# Reading an antibody interface, one candidate at a time

The surface this antibody covers is built mostly from helices, with a few loops and a strand at its edge. Greasy patches lie between many charged groups, both acidic and basic. The target is an HTH hxlR-type domain-containing protein from Bacillales, a family of bacterial DNA-binding regulators. All the structures here are computer models, and each verdict is read from those models, not from a laboratory measurement.

Target: MPGALDKGQKCHICSDFHQTIEFIGRKWMGIIIYSLLDGPKRYHELTGMIEGISDRVLTERLNELVKEELVKKSYLDGSLKKVQYELTPSGEALKDVIVSIRKWVEYKNQLEKK

Starting antibody, heavy and light variable domains: VH: DVQLQESGPGLVKPSQSLSLTCSVTGYSIDYIVVVNWIRQFPGNKLEWMGYITMFEETKYNPSLKNRVSITRDTSKNQFFLKLNSVTAEDTARYYCTRGIVGFKYWGQGTLVTVSA VL: DIVMTQSQKFMSTSVGDRVSITCKASQNIIDSIAWYQQKPGQSPKLLIYSGDTRFTGVPDRFTGSGSGTDFTLTINNMKSEDLADYFCQQYRGKPFTFGAGTKLELK

The two are predicted to dock like this:
Amino acid sequence: MPGALDKGQKCHICSDFHQTIEFIGRKWMGIIIYSLLDGPKRYHELTGMIEGISDRVLTERLNELVKEELVKKSYLDGSLKKVQYELTPSGEALKDVIVSIRKWVEYKNQLEKK
Amino acid sequence: DVQLQESGPGLVKPSQSLSLTCSVTGYSIDYIVVVNWIRQFPGNKLEWMGYITMFEETKYNPSLKNRVSITRDTSKNQFFLKLNSVTAEDTARYYCTRGIVGFKYWGQGTLVTVSA
Amino acid sequence: DIVMTQSQKFMSTSVGDRVSITCKASQNIIDSIAWYQQKPGQSPKLLIYSGDTRFTGVPDRFTGSGSGTDFTLTINNMKSEDLADYFCQQYRGKPFTFGAGTKLELK
Repeated sequence: MPGALDKGQKCHICSDFHQTIEFIGRKWMGIIIYSLLDGPKRYHELTGMIEGISDRVLTERLNELVKEELVKKSYLDGSLKKVQYELTPSGEALKDVIVSIRKWVEYKNQLEKK
Repeated sequence: DVQLQESGPGLVKPSQSLSLTCSVTGYSIDYIVVVNWIRQFPGNKLEWMGYITMFEETKYNPSLKNRVSITRDTSKNQFFLKLNSVTAEDTARYYCTRGIVGFKYWGQGTLVTVSA
Repeated sequence: DIVMTQSQKFMSTSVGDRVSITCKASQNIIDSIAWYQQKPGQSPKLLIYSGDTRFTGVPDRFTGSGSGTDFTLTINNMKSEDLADYFCQQYRGKPFTFGAGTKLELK
């Protein structure tokens, strides 16, 4: 983010960036966002996709993501009050972050080749 | 407007390797979370062969372990299937598909016949 | 492996009928089931996922029901374009597995 900061101003954007990186960087957050990139999921579909996550932790992370408006709970139309989780528009915008991380990992791995 | 298209040799001799390509148009595979390979035998039986994820993690049907590999090349916007040591029982129509919670997008499929 | 059993290979029906195609899973899959339609010369097309959720563009006459091990795809007011093979598929456990299919035919 070079050149994004204005000289002589308090760095409010740096504070928000720092908090965002710490939030997304918490264990399981990136994986949950990744698992929702290809569409809405039911709770048990997420536990099936994410190896090693406990129900307690998945519930906590989903609640935090809902509180931050990156994920929303919704009901399936015409269902038996089924609840699903899906990315909000701001959560969907994180797909570019996920892709950029993958590309950086590929680049870093290529540099480690002899 | 995303299109998947399978391609490869129509005829393969027994004991050889089968190599197929899934070409993607209208969308970068950088953003595709998962692609599966599925085959359909004569008589219409469907078999999931495996998948590859955005992070190149693979899972394979145990019935095919040691014979199958799935890879991708983001610079070519393609996915690949290799099946080693084929027999006549590997004669099928091979599809690439996208998704797990329902296979939402399917290619047209490519017929592979294994015959001497 | 989770075995998906479609006990009827063929079903005869008439336009306007209500048709029910069944599928049994060999173990509890909750609602991690999808249904596909395949017409001759075409690729399978997704109809239903997560037990009862219609995929985009699928007509209301197609409904999915059931949970656990017993599942049903129902076609209300059957139309001639609905004559096809129908497959169930589970994605609860790997390997993902399909039923053998049910072919709808006109009586």

Residues are counted straight along each chain, so the numbers differ from standard antibody schemes. In the starting model, heavy-chain Y31 rests against target K95, D96 and V99, with a hydrogen bond to D96. Heavy-chain V33 and M54 meet target Y34, and heavy-chain V101 meets target K41 and E45. On the other side, light-chain D31 and D52 form salt bridges with basic target residues, while light-chain S50 and Y91 hydrogen-bond to target E45. Try to answer each question before reading the prediction.

1. Does light-chain I30V make this antibody a better binder? Prediction: no, it's no different, and the parent sequence stays as it is. Residue 30 sits in CDR-L1, where isoleucine touches target H44. Valine keeps that contact. The likely reason for the tie is that one small greasy side chain replaces another.

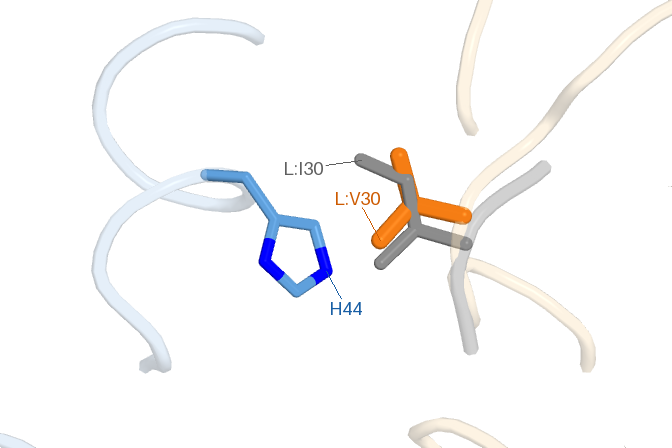
Light-chain I30V beside target H44, with the old side chain in gray, the new one in orange and the target in blue. Dashes in these pictures mark polar contacts in a single prediction; a bond that most other predictions lack is treated as absent in the text.

2. A colleague asks for a second opinion: is the heavy-chain Y31N + light-chain D52P candidate a better binder than the parent sequence? Prediction: no, it's a far poorer one, and the parent is kept. Y31, in CDR-H1, lies against target K95, D96 and V99 and hydrogen-bonds to D96. D52, in CDR-L2, pairs its negative charge with target K82. With both mutations the model no longer places the antibody reliably, so no new contacts can be read. Asparagine lacks the aromatic ring and proline lacks the charge, which may be why, but the two effects can't be separated.

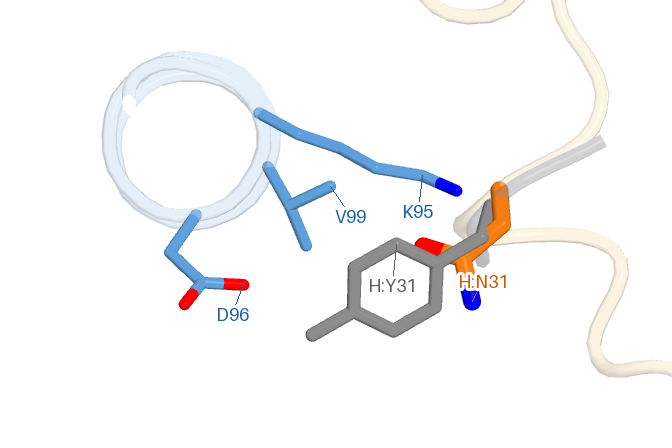
Heavy-chain Y31N, with target K95, D96 and V99.

3. Imagine a version that differs from the parent sequence only by heavy-chain Y31V + light-chain D31N. How does its affinity compare? Prediction: much lower, so the parent doesn't change. Heavy-chain Y31 supplies the same contacts as before. Light-chain D31, in CDR-L1, forms salt bridges with target R42 and K82 and a hydrogen bond to H44, though it also lies near the acidic E45. Again no dependable placement survives. Valine has no ring and asparagine no charge, so either loss could plausibly contribute.

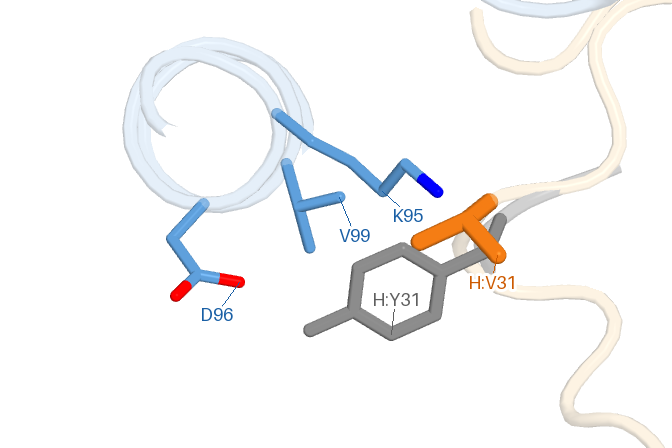
Heavy-chain Y31V, with target K95, D96 and V99.

4. In what direction, if any, does heavy-chain M54D + K104N move binding? Prediction: downward, and the parent stays. M54, in CDR-H2, rests on target Y34. Aspartate still touches Y34 and adds a hydrogen bond to it. K104, in CDR-H3, has only a faint contact with target D38, and asparagine has no lasting one. A likely reason is that a small charged group covers Y34 less well than greasy methionine, though K104N may share the blame.

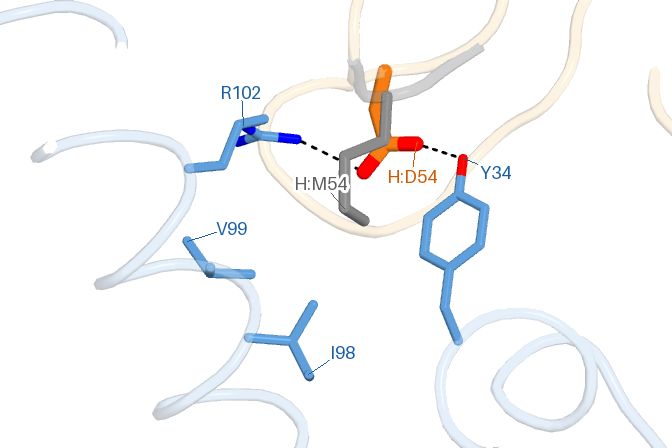
Heavy-chain M54D, with target Y34, I98, V99 and R102.

5. Does heavy-chain D30W + V33E make this antibody a better binder? Prediction: yes, it does, and both mutations enter the parent sequence. At position 30 in CDR-H1, aspartate has salt bridges with target R102 and K103 and touches V99. Tryptophan gives up those salt bridges but lies across V99, R102, K103 and E106. At position 33, also in CDR-H1, glutamate keeps valine's contacts with Y34, L37 and D38, and its backbone gains a hydrogen bond to Y34. Tryptophan's broad aromatic surface is a plausible source of the gain, but the pair was tested together, so neither mutation earns sole credit.

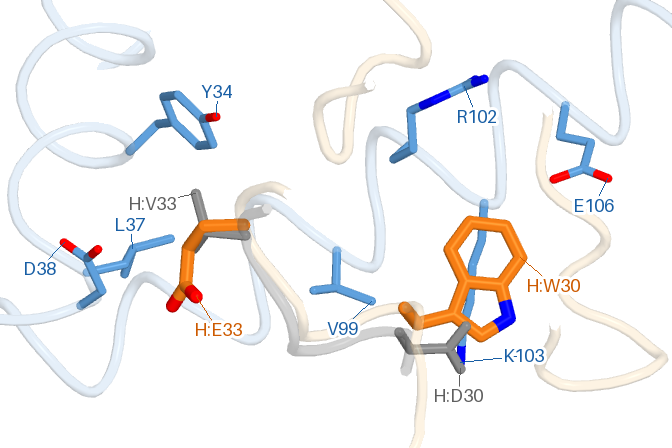
Heavy-chain D30W and V33E, with target Y34, L37, D38, V99, R102, K103 and E106.

6. Here is one to check for a labmate: is the light-chain I30F + Y91R candidate a better binder than the parent sequence? Prediction: no, it's far poorer, and the parent holds. I30 touches target H44 from CDR-L1. Y91, in CDR-L3, rests against target E45 and hydrogen-bonds to it. The changed antibody has no trustworthy placement, so its contacts can't explain the result. Phenylalanine is bulkier and arginine replaces an aromatic ring with a charged chain; either may be poorly accommodated.

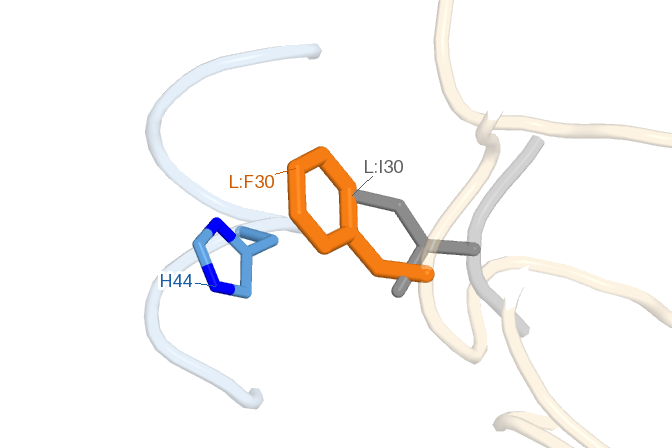
Light-chain I30F beside target H44.

7. Imagine a version that differs from the parent sequence only by heavy-chain V101T. How does its affinity compare? Prediction: lower, so valine stays. V101, in CDR-H3, touches target K41 and E45, while threonine keeps only E45. The two side chains are similar in size, so threonine's added polarity is the likelier problem. This mutation was tested alone, which makes the lesson cleaner.

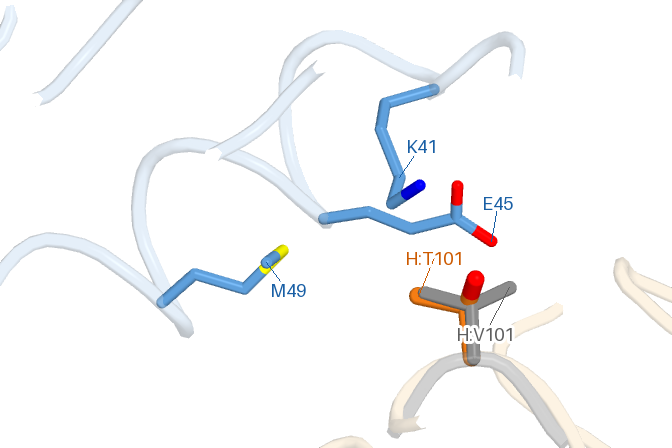
Heavy-chain V101T, with target K41, E45 and M49.

8. In what direction, if any, does heavy-chain E33L + light-chain S50E move binding? Prediction: sharply downward, and the parent is unchanged. The antibody shifts on the target. Leucine 33 now meets target S35, D38, K41 and M49 instead of Y34 and L37. In CDR-L2, serine's hydrogen bond to E45 gives way to glutamate's salt bridge with R42 and hydrogen bond to H44. Heavy-chain Y31 loses its hydrogen bond to D96. The new contacts evidently don't make up for the shift, but the responsible mutation can't be singled out.

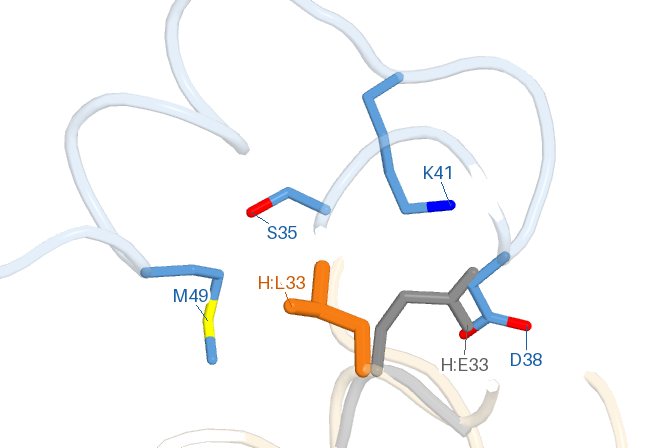
Heavy-chain E33L, with target S35, D38, K41 and M49, and the old antibody laid onto the new pose.

9. Does heavy-chain E57K make this antibody a better binder? Prediction: yes, it does, and lysine joins the parent sequence. Position 57 is in CDR-H2, yet neither glutamate nor lysine holds a lasting contact with the target. Nearby, heavy-chain M54 and F55 now touch target R102, while E33 loses its backbone hydrogen bond to Y34. These mixed changes don't explain the gain. The charge reversal may act at longer range, but that is only a guess.

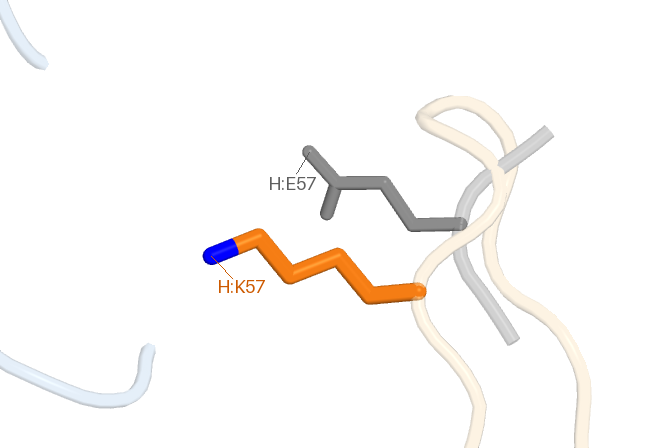
Heavy-chain E57K, with no target residue close enough to be drawn.

10. A second reader wants your view: is the heavy-chain E33L + light-chain I30L candidate a better binder than the parent sequence? Prediction: no, it's a far poorer one, and the parent remains. In the parent, E33 touches target Y34 and D38, despite sharing D38's negative charge. Leucine 33 reaches Y34, S35 and M49 instead. Light-chain L30 keeps the contact with target H44. Heavy-chain K104 loses its salt bridge with D38, a plausible part of the cost, though the size of the drop isn't fully explained.

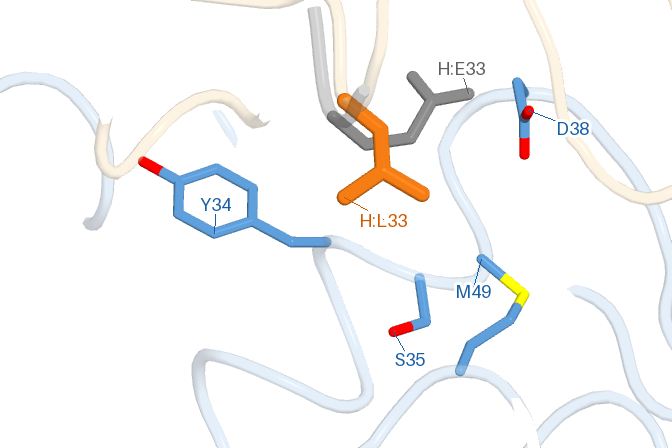
Heavy-chain E33L, with target Y34, S35, D38 and M49.

11. Imagine a version that differs from the parent sequence only by heavy-chain E33I + R98K. How does its affinity compare? Prediction: lower, so neither mutation is adopted. Isoleucine 33 touches target Y34, S35 and D38. At position 98, in CDR-H3, arginine grazes target L37 and D38, and lysine grazes only D38. Heavy-chain K57 even gains a salt bridge with target E51. The contacts don't account for the decline.

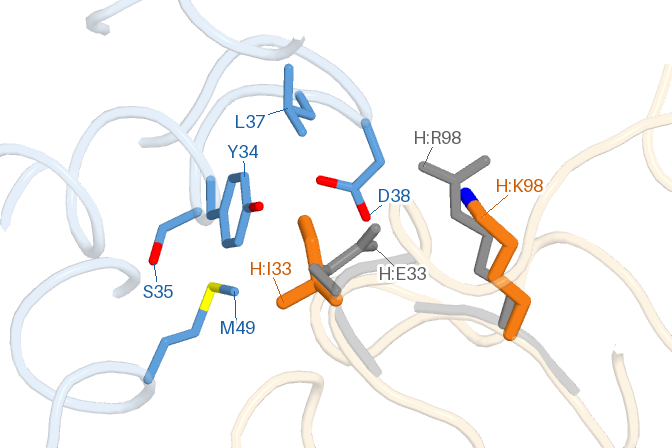
Heavy-chain E33I and R98K, with target Y34, S35, L37, D38 and M49.

12. In what direction, if any, does light-chain S32L + Y91I move binding? Prediction: steeply downward, and the parent is retained. S32, in CDR-L1, makes only slight contact with target H44 and E45. Y91 rests against E45 and hydrogen-bonds to it. The model can't settle on a placement for the changed antibody. Isoleucine can't replace tyrosine's side-chain hydrogen bonding, which may matter, but S32L could also contribute.

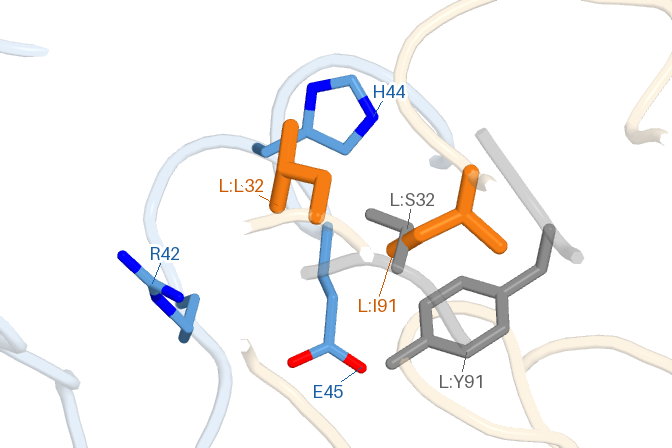
Light-chain S32L and Y91I, with target R42, H44 and E45.

13. Does heavy-chain W30Y + E33V make this antibody a better binder? Prediction: no, a worse one, and the parent stands. Tyrosine 30 still touches target V99, R102, K103 and E106, and adds a hydrogen bond to E106. Valine 33 meets Y34, L37 and D38. Heavy-chain E56 gains a salt bridge with R102, while M54 loses its contacts there. Tyrosine's smaller aromatic surface may be a handicap, but this pair alone can't show which mutation matters.

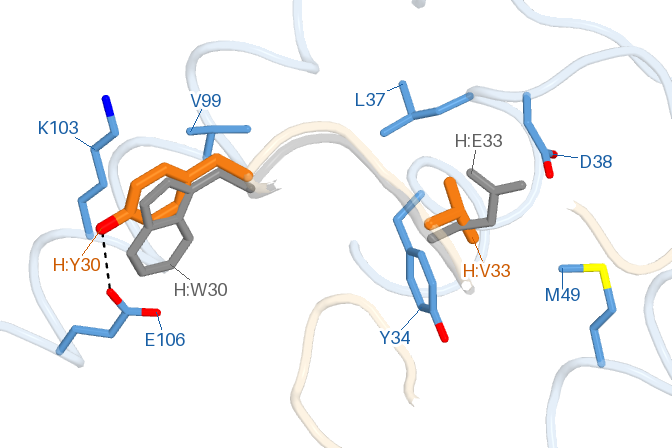
Heavy-chain W30Y and E33V, with target Y34, L37, D38, M49, V99, K103 and E106.

14. To settle a bench-side debate: is the heavy-chain W30Y candidate a better binder than the parent sequence? Prediction: no, it's a poorer binder, and tryptophan stays. Tyrosine touches target V99, K103 and E106 and hydrogen-bonds to E106, but loses R102. New salt bridges, from heavy-chain E56 to R102 and from R72 to E106, don't rescue it. The smaller ring system is again the likeliest reason, and here the mutation stands alone.

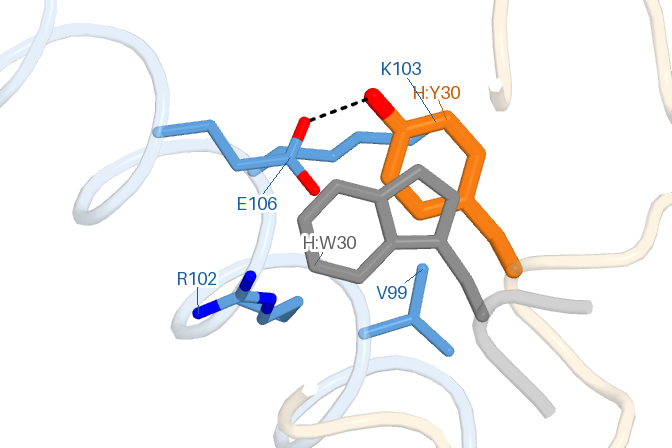
Heavy-chain W30Y, with target V99, R102, K103 and E106.

15. Imagine a version that differs from the parent sequence only by heavy-chain Y31K + light-chain D31Q. How does its affinity compare? Prediction: far lower, so the parent is untouched. Heavy-chain Y31 still contacts target K95, D96 and V99, and light-chain D31 still has its salt bridge with R42. After the change, the antibody's placement is no longer dependable. Lysine lacks the aromatic ring and glutamine the negative charge; each loss is a plausible cause, and the pair leaves them entangled.

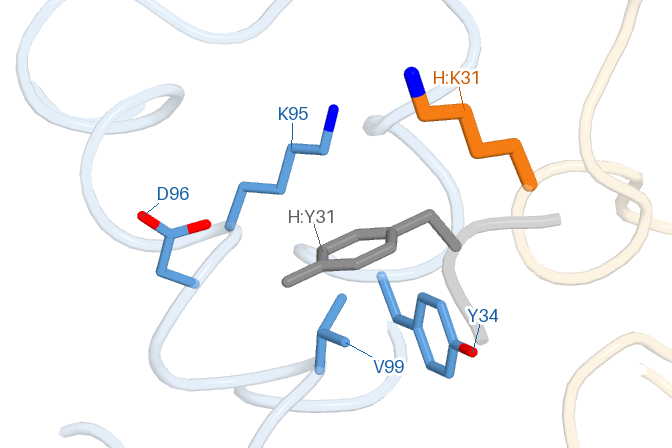
Heavy-chain Y31K, with target Y34, K95, D96 and V99.

16. In what direction, if any, does heavy-chain M54I + light-chain R92N move binding? Prediction: no direction; it stays put, and so does the parent. Isoleucine 54 keeps the contact with target Y34 and the backbone hydrogen bond to R102, losing only methionine's side-chain contact with R102. In CDR-L3, R92 merely grazes target H44, and asparagine has no lasting contact. One greasy residue standing in for another probably explains why little changes.

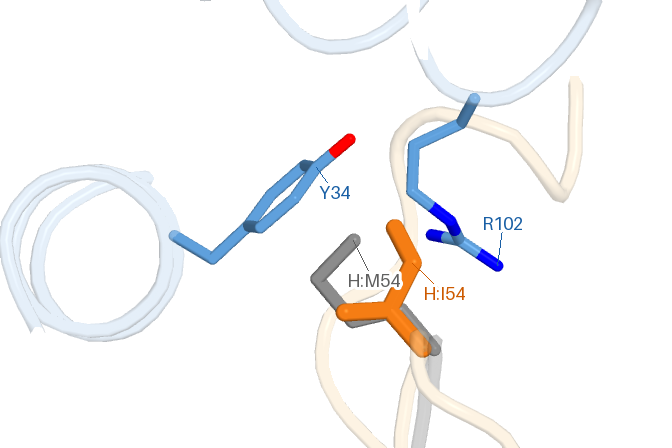
Heavy-chain M54I, with target Y34 and R102.

17. Does heavy-chain T53W + F55L make this antibody a better binder? Prediction: yes, it does, and both mutations are carried forward. Both positions are in CDR-H2. Threonine 53 has no lasting target contact, whereas tryptophan lies against target M49. Phenylalanine 55 touches I31 and R102, while leucine only grazes R102. Heavy-chain R72 also gains a salt bridge with E106. Tryptophan's large nonpolar surface suits M49 and may drive the gain, but F55L can't be ruled out as a contributor.

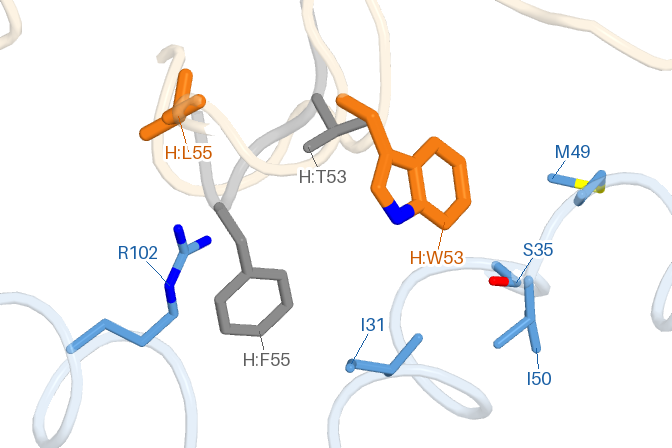
Heavy-chain T53W and F55L, with target I31, S35, M49, I50 and R102, and the old antibody laid onto the new pose.

The overall best candidate carries heavy-chain D30W, V33E, T53W, F55L and E57K, with the light chain unchanged. It is predicted to bind far better than the starting antibody, and its modelled interface is confident. Whether it really binds is unknown.

Best sequence: VH: DVQLQESGPGLVKPSQSLSLTCSVTGYSIWYIEVVNWIRQFPGNKLEWMGYIWMLEKTKYNPSLKNRVSITRDTSKNQFFLKLNSVTAEDTARYYCTRGIVGFKYWGQGTLVTVSA VL: DIVMTQSQKFMSTSVGDRVSITCKASQNIIDSIAWYQQKPGQSPKLLIYSGDTRFTGVPDRFTGSGSGTDFTLTINNMKSEDLADYFCQQYRGKPFTFGAGTKLELK

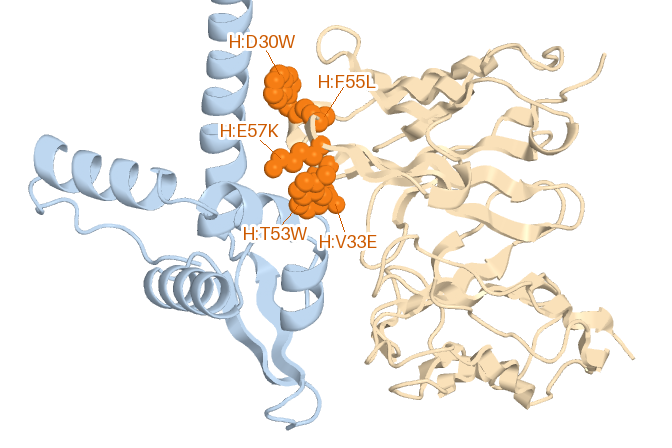
The whole final complex, with the target in pale blue, the antibody in pale orange and the side chains that differ from the start as orange spheres.

What does this target want from a binder? The predictions favor a broad aromatic residue at heavy-chain 30, lying across target V99, R102, K103 and E106. Tryptophan does better there than tyrosine, even when tyrosine adds a hydrogen bond. They also favor a small greasy residue at heavy-chain 101, against K41 and E45, and lysine over glutamate at heavy-chain 57, for reasons the contacts leave open.

Other lessons are less certain because mutations came together. Tryptophan at heavy-chain 53, against M49, appears in a gain shared with F55L. Glutamate at heavy-chain 33 arrived in a winning pair, and every candidate replacing it with a greasy residue is predicted to be worse, but always with a second mutation present. At heavy-chain 54, a greasy residue facing Y34 looks safer than an acidic one.

Heavy-chain Y31, light-chain D31 and light-chain Y91 are best left alone: each candidate that changes them is predicted to fall far behind, though never through a single mutation. Their roles suggest keeping an aromatic residue near K95, D96 and V99, a negative charge facing R42, and a tyrosine at E45. Light-chain 30 accepts valine in place of isoleucine beside H44. Above all, the predictions advise against giving up broad aromatic contact for one extra hydrogen bond, or assuming that a new salt bridge will pay for what is lost elsewhere.